The target was the tail terminator from Bacillales.

Target sequence: MDRELAVLIELVNEAYPELATVVNVDDWMAQRFQPPIAFLLTQGVREEGRSLTSYQVVSEAAIVLHYPKVDGIYQPLSVEPLRELLRQRQFSYQGKTSGLSIEIDSSTLRIWRDKKDRTEIAFQFTYNVAVQRAATNKISEFDVEGVRS

Starting minibinder sequence: SKEEMEARRQKFLKGIIYKLIKGTKDIKANSKGVKEEDYQKLLSSLEAHAADPHVSLSAVINNMHAYEDFFNDVKERDQ

Here is the predicted structure of the unmutated complex.
Amino acid sequence: MDRELAVLIELVNEAYPELATVVNVDDWMAQRFQPPIAFLLTQGVREEGRSLTSYQVVSEAAIVLHYPKVDGIYQPLSVEPLRELLRQRQFSYQGKTSGLSIEIDSSTLRIWRDKKDRTEIAFQFTYNVAVQRAATNKISEFDVEGVRS
Amino acid sequence: SKEEMEARRQKFLKGIIYKLIKGTKDIKANSKGVKEEDYQKLLSSLEAHAADPHVSLSAVINNMHAYEDFFNDVKERDQ
């Protein structure tokens, strides 16, 4: 499972504990789901803000809340559980299972409710990636060589 | 690099567009409830995005919803 996707699933599950998630485009196209569900996509945009030991990934997320239909009438899902969770966490989120800590850029948060059957949510988020393994390996090789002599 | 990241992003997004094109054509081939005008409108939008060197995630999501509307309209008419 993609770590970005995994952390977004955790975020949605925390905001909507009983809401199922769909992440497979083929399943979505085949209608192999029953609303209410959340459909999730994520994709990397760029890397930036690098030190010798780290860089930052910028990614984008799409979350689509598909409403259930009861007696021919769509029952809207509120965005307030998600908005409240993001505010409570100051637009930071740490995935317990994924181990990924993301920062959500609140200035990019967009919510569309112009369709009767769904809410669309989009935002950018960032996380840091550390680069330390190569330096550790060189130190190990140097120590071994120095001992042999 | 920026170029490698953008290339991967475009490959992923266009992969979804190509699946939607195939799905749209499959529905056209296998169903009686297809309105030709709706089919051509959806297909033209999908093909325009497939040709766009910098398609956005938002464009892909919009196309997925247009596909969903097309699928459901055809399904209803076939009943």
């Amino acid at each position: 499972m993609d770590r970005e996707l995994a952390v977004l699933i955790e975020l949605v599950n925390e905001a909507y504990p009983e809401l199922a998630t769909v992440v497979n485009v083929d399943d979505w196209m085949a209608q192999r789901f029953q609303p209410p569900i959340a459909f999730l996509l994520t994709q990397g945009v760029r890397e930036e803000g690098r030190s010798l030991t780290s860089y930052q990934v910028v990614s984008e997320a799409a979350i689509v809340l598909h409403y259930p239909k009861v007696d021919g009438i769509y029952q809207p899902l509120s965005v307030e559980p998600l908005r409240e969770l993001l505010r409570q966490r100051q637009f930071s989120y740490q995935g317990k299972t994924s181990g990924l800590s993301i920062e959500i850029d609140s200035s990019t948060l967009r919510i569309w409710r112009d369709k009767k059957d769904r809410t669309e949510i989009a935002f950018q988020f960032t996380y840091n990636v550390a680069v330390q393994r190569a330096a550790t390996n060189k130190i190990s090789e140097f120590d071994v060589e120095g001992v042999r002599s | 690099s920026k170029e490698e990241m953008e290339a991967r992003r475009q490959k992923f997004l266009k992969g979804i567009i190509y699946k939607l094109i195939k799905g749209t054509k499959d529905i056209k081939a296998n169903s009686k409830g297809v309105k030709e005008e709706d089919y051509q409108k959806l297909l033209s939008s999908l093909e325009a995005h497939a040709a766009d060197p910098h398609v956005s995630l938002s464009a892909v999501i919009n196309n997925m919803h247009a596909y969903e509307d097309f699928f459901n309209d055809v399904k209803e008419r076939d009943q």

All structures and effects on binding described here were predicted by computation, and none was measured in a laboratory.

The first design carried R8->A, in helix 1 of the binder, where the arginine only grazed the target's Q43. In silico, the variant's affinity was on par with that of the starting design, which remained the current lead. Alanine made similarly faint contact with Q43, suggesting that the long side chain had contributed little.

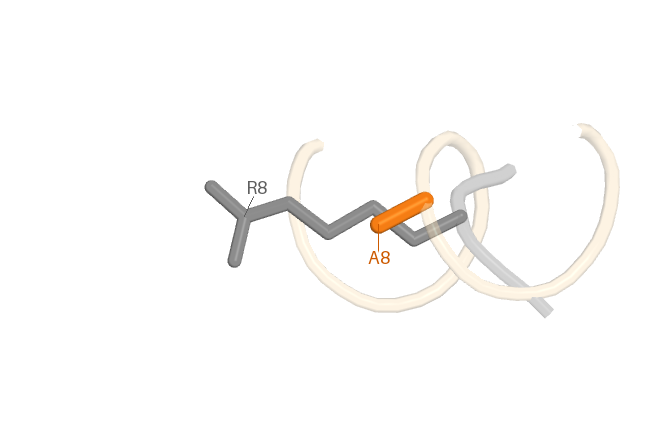
Close-up of R8->A, with the old side chain gray and the new one orange; target residues, blue in these views, are too distant to be drawn here. Here and below, any dashes link polar atoms that lie close in one sampled model; a bond that most other predictions lack is treated as absent in the text.

One helical turn along, F12->N replaced a phenylalanine that rested against the target's Q43. The binding prediction for this mutation was a gain, and the design became the current lead. Asparagine hardly reached Q43, so added contact did not explain the result. A small amide may have suited the surroundings of a polar glutamine better than a bulky hydrophobic ring did.

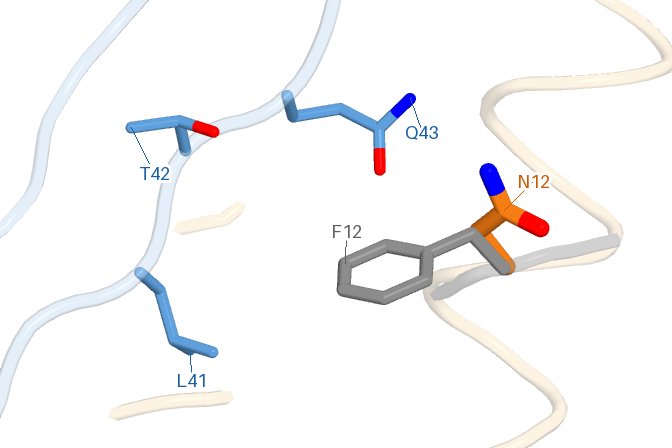
The F12->N mutation beside target residues L41, T42 and Q43.

In helix 3 of the binder, Y67->L exchanged a tyrosine that lay against the target's M29. Here the mutation sharply lowered predicted binding, and it was set aside. Leucine only brushed the target's W28 and M29. Methionine often associates well with aromatic rings, and the shorter, branched side chain probably could not reproduce the tyrosine's fit.

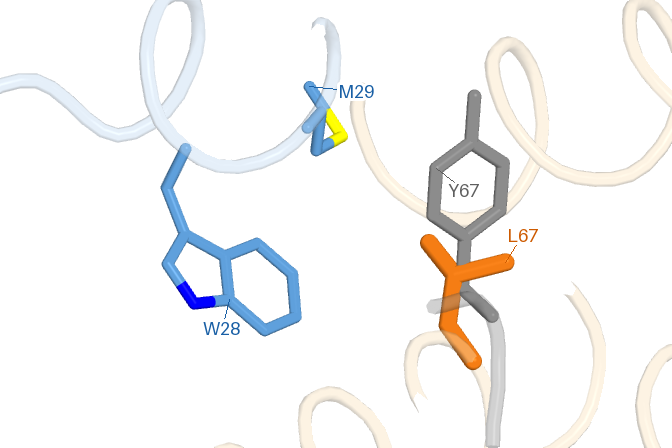
The Y67->L mutation with W28 and M29 of the target.

Y67->K put a flexible, positively charged side chain in place of the same tyrosine on the target's M29. Carrying it, the modelled complex appeared far less stable than that of the current lead. Lysine scarcely met M29. The binder's H65 gained contact with target W28, but its K19 and M64 lost their packing against target D26 and V25, respectively. A charged chain was probably a poor partner for this nonpolar patch.

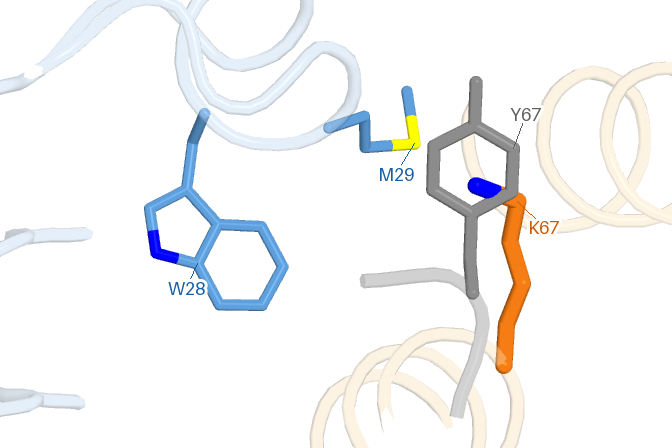
The Y67->K mutation with W28 and M29 of the target.

The next design introduced S58->R in helix 3, where the serine had no lasting contact with the target. Introducing it increased the binder's predicted affinity, and it joined F12->N in the current lead. The arginine lay against the target's W112 and formed a salt bridge with its E120. Length and charge probably both helped, since arginine can span a gap that serine cannot, and its flat cationic tip suits an aromatic ring as well as a carboxylate.

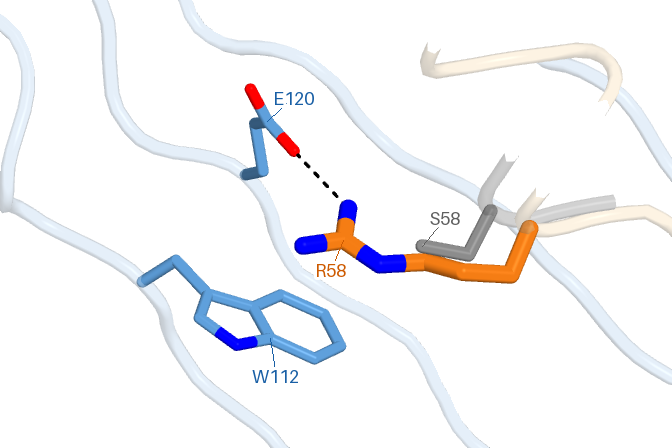
The S58->R mutation with target residues W112 and E120.

Y67->F removed only the hydroxyl from the binder tyrosine that contacted the target's M29. Computed binding after this mutation was far worse than that of the current lead. Phenylalanine still rested on M29, and the binder's H65 gained packing against target E120, so the contacts did not account for the loss. The hydroxyl seemed to matter, although no target partner for it was evident.

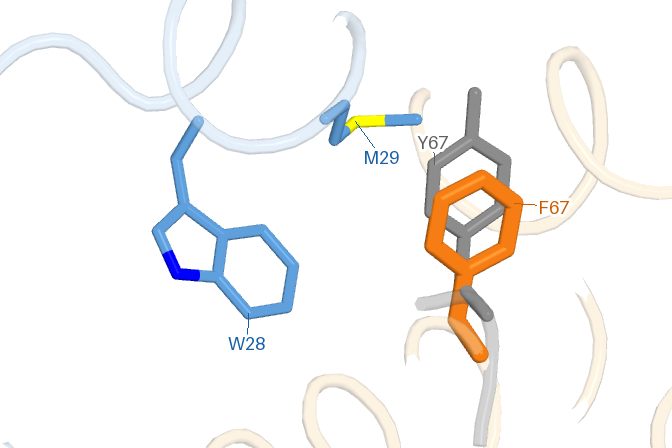
The Y67->F mutation near W28 and M29 of the target.

In helix 1, L13->D placed an acid where a leucine had leaned on the target's Q43. In silico, affinity declined steeply relative to the current lead. Aspartate still touched Q43, and new contacts included a hydrogen bond from the backbone of binder V55 to that residue. However, binder R9 lost its salt bridge to target E60, and binder M5 parted from target G44 and R46. The cost of shielding a carboxylate from water may have unsettled this end of the interface.

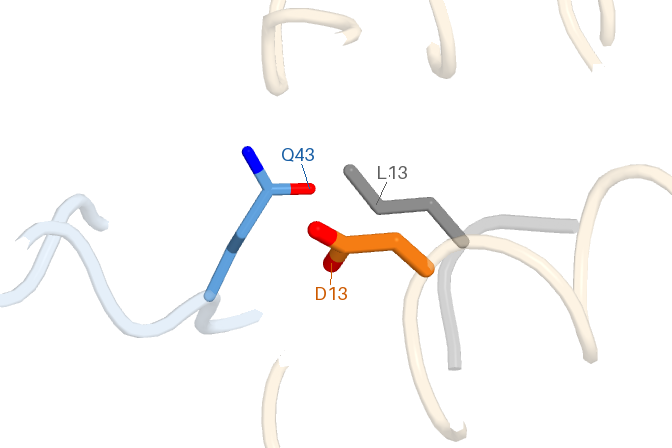
The L13->D mutation beside the target's Q43.

M64->V shortened a helix 3 methionine that nestled against the target's W28 and F39. The predicted effect on binding was a large loss, and methionine stayed. Valine touched target W28 and M29 but no longer F39. Despite some new contacts elsewhere, binder I16 also left target L41, and binder R9 loosened its hold on target Q43 and G44. The aromatic patch probably required the reach and pliability of an unbranched chain.

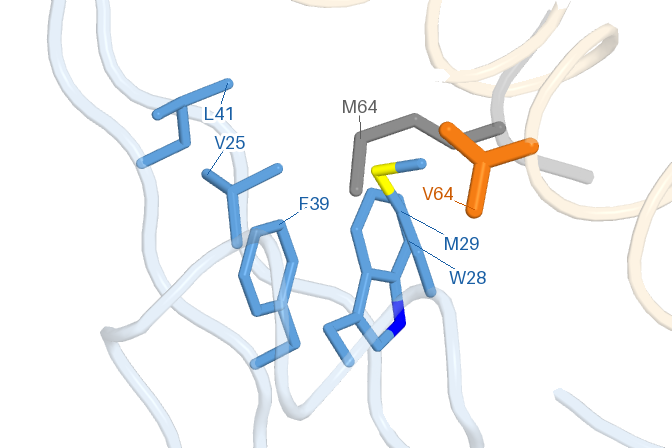
The M64->V mutation among target residues V25, W28, M29, F39 and L41.

Y67->H substituted a smaller, more polar ring for the binder tyrosine on the target's M29. Here predicted binding fell far below that of the current lead. Histidine made no persistent contact with the target, and the binder shifted its position, rearranging contacts along helix 1. Taken with leucine, lysine and phenylalanine, this suggested that the site depended on the whole tyrosine, ring and hydroxyl together.

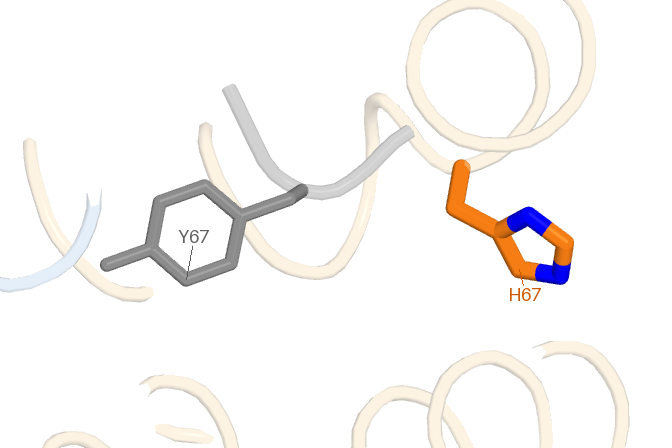
The Y67->H mutation, with the previous binder superimposed on the new pose and no target residue near enough to draw.

R9->K altered a helix 1 arginine that touched the target's Q43, hydrogen-bonded to the backbone of its G44 and formed a salt bridge with its E60. With this mutation, the modelled complex appeared less stable than that of the current lead. Lysine preserved the Q43 contact and the salt bridge but lacked the backbone hydrogen bond. Its single amino group probably made an incomplete substitute for arginine's broad guanidinium, which can serve several acceptors at once.

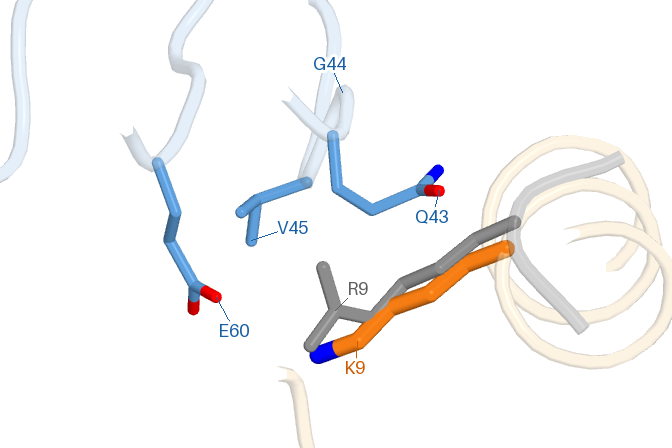
The R9->K mutation with target residues Q43, G44, V45 and E60.

R9->E reversed the charge of that same arginine, the partner of the target's E60. Introducing it into the binder greatly decreased predicted affinity. Glutamate packed against target Q43 and G44 and made hydrogen bonds to both, but the salt bridge was gone. Those bonds apparently could not compensate for turning an attraction to E60 into a likely repulsion.

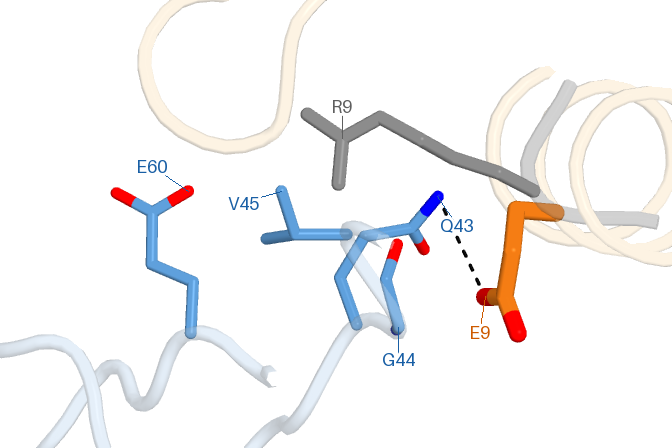
The R9->E mutation with target residues Q43, G44, V45 and E60.

Farther along helix 1, K19->Y replaced a lysine that lay across the target's D26 and M29 and formed a salt bridge with D26. Binding after this mutation was predicted to be much worse than that of the current lead. Tyrosine contacted target V25, D26 and M29 and hydrogen-bonded to D26. A neutral hydrogen bond, even with wider packing, seemed a poor exchange for the charge pair.

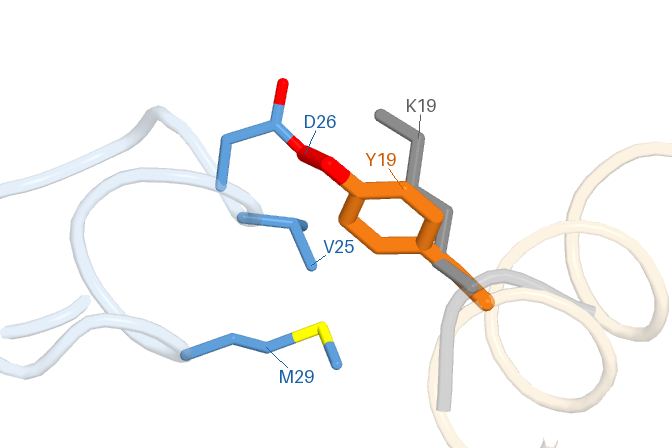
The K19->Y mutation beside V25, D26 and M29 of the target.

N72->S shortened an asparagine late in helix 3 that made a hydrogen bond to the target's Q31. In silico, the variant's affinity declined relative to the current lead. Serine only skimmed Q31, and the hydrogen bond disappeared. Its hydroxyl was chemically capable of such a bond but probably sat too close to the helix to make it.

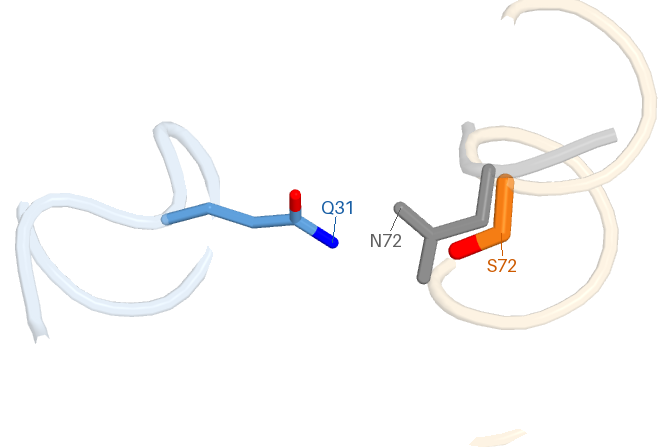
The N72->S mutation with the target's Q31.

R9->L set a nonpolar side chain in place of the binder arginine that engaged target Q43, G44 and E60. The binding prediction was a heavy loss against the current lead. Leucine rested on Q43 and G44 with neither the hydrogen bond nor the salt bridge. Of the replacements at this position, lysine had cost least and alone had kept the pairing with E60, which pointed to positive charge as the main requirement.

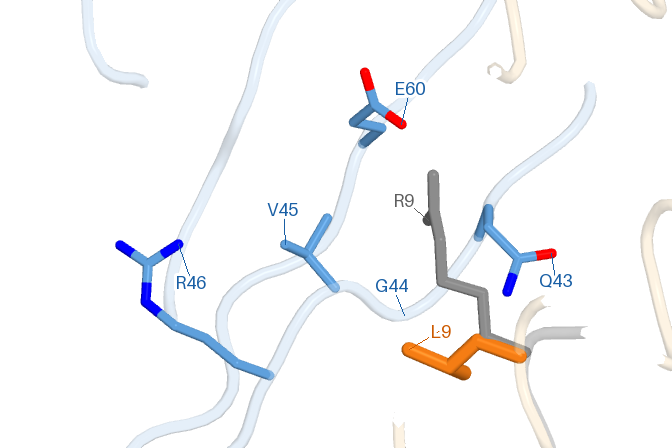
The R9->L mutation among target residues Q43, G44, V45, R46 and E60.

In helix 3, E68->A trimmed a glutamate that touched the target's W28 and Q31 and sat near its negatively charged D117. Here the mutation raised predicted binding, and it was carried forward with F12->N and S58->R. Alanine kept the W28 contact, and binder L57 gained one with target A62. Relief of repulsion from D117 was the likely benefit, apparently outweighing the loss of hydrogen bonds from binder R9 to target G44 and from binder H65 to target E120.

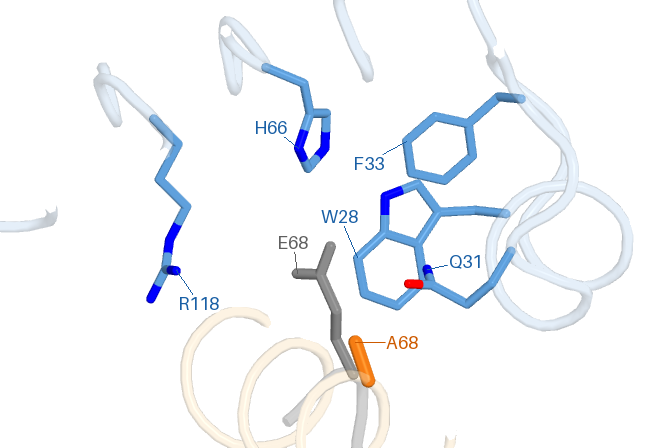
The E68->A mutation with target residues W28, Q31, F33, H66 and R118.

L57->I moved the branch point of a helix 3 side chain that sat on the target's strand residues L41, E60 and A62. Carrying it, the modelled complex appeared about as stable as that of the current lead, which was retained. Isoleucine met the same residues, while binder I61 gained contact with target F39. This surface seemed to accept either shape of a medium-sized aliphatic side chain.

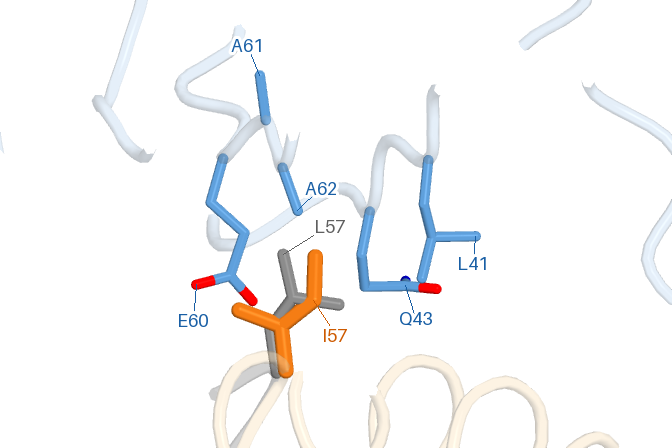
The L57->I mutation against L41, Q43, E60, A61 and A62 of the target.

I16->F enlarged a helix 1 isoleucine that fitted against the target's V25 and L41. Introducing the ring decreased computed affinity, so isoleucine stayed. Phenylalanine reached both residues and binder R9 regained its hydrogen bond to target G44, but binder K19 and M64 lost their packing against target D26 and V25, respectively. The extra bulk may have crowded its neighbours away from the surface.

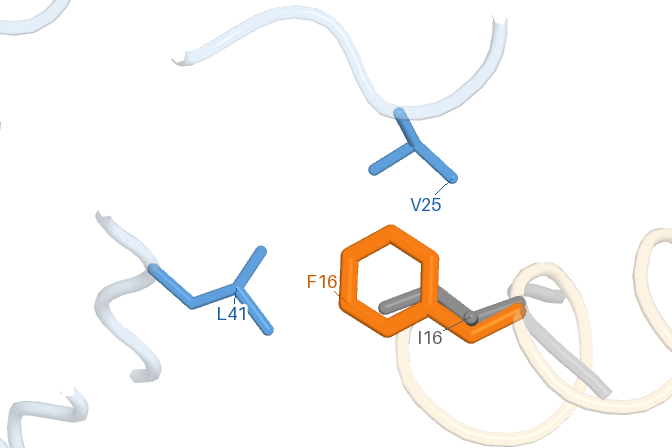
The I16->F mutation beside target residues V25 and L41.

H65->F replaced a helix 3 histidine that contacted the target's V64 and R118 and hydrogen-bonded to the latter. Predicted binding after the mutation was on par with that of the current lead, and histidine was kept. Phenylalanine gave up the hydrogen bond but spread across target W28, V64, H66 and R118. Broader packing plausibly offset the lost polar interaction.

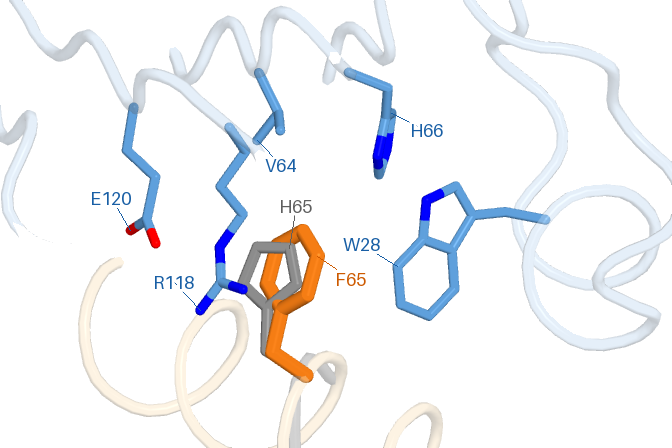
The H65->F mutation among target residues W28, V64, H66, R118 and E120.

R8->D reversed the charge of a helix 1 arginine that had no consistent target contact in the current lead. In silico, the variant's affinity was about level with that of the current lead, which stood unchanged. Aspartate likewise stayed clear of the target, although some hydrogen bonds and packing changed elsewhere. As with alanine, the result suggested that this position contributed little to recognition.

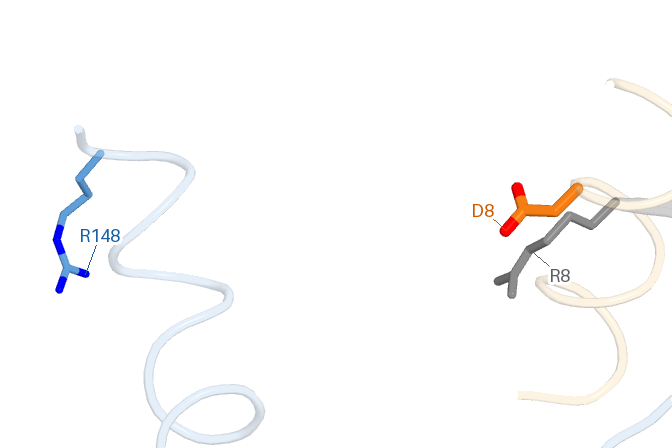
The R8->D mutation with the target's R148.

The best design overall carried F12->N/S58->R/E68->A. It was predicted to bind far better than the starting design, and its interface was modelled with confidence.

Final sequence: SKEEMEARRQKNLKGIIYKLIKGTKDIKANSKGVKEEDYQKLLSSLEAHAADPHVSLRAVINNMHAYADFFNDVKERDQ

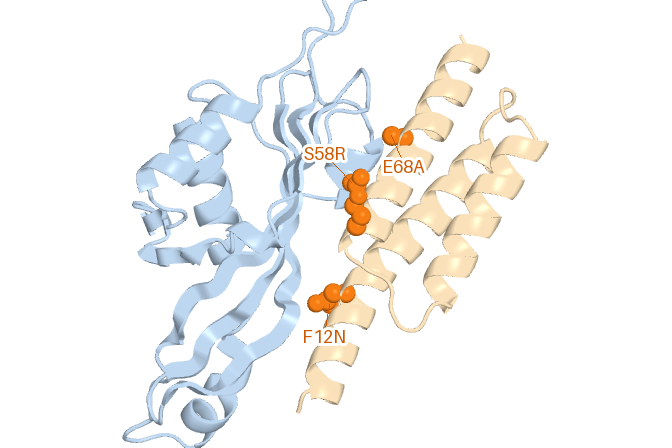
The whole final complex, with the target pale blue, the binder pale orange and the side chains that differ from the start shown as orange spheres.

The predictions favored a binder whose helices 1 and 3 presented a closely fitted nonpolar core. Binder I16, L57, I61 and M64 covered target V25, W28, F39, L41 and A62, while binder L20 and Y67 met target M29. Position 67 favored tyrosine over every alternative tried, position 64 flexible methionine over valine, and position 16 isoleucine over a bulkier ring. There was more latitude at binder position 57, which took leucine or isoleucine, at 65, which took histidine or phenylalanine, and at the peripheral position 8.

Around that core, the predictions favored positive side chains facing the target's acids, with binder R9, K19 and R58 paired with target E60, D26 and E120, respectively. They also preferred asparagine at binder position 12, a small neutral residue at 68, and an amide at 72 long enough to reach target Q31. The things to avoid were acids at binder positions 9, 13 and 68, and the exchange of a salt bridge for neutral packing or hydrogen bonds.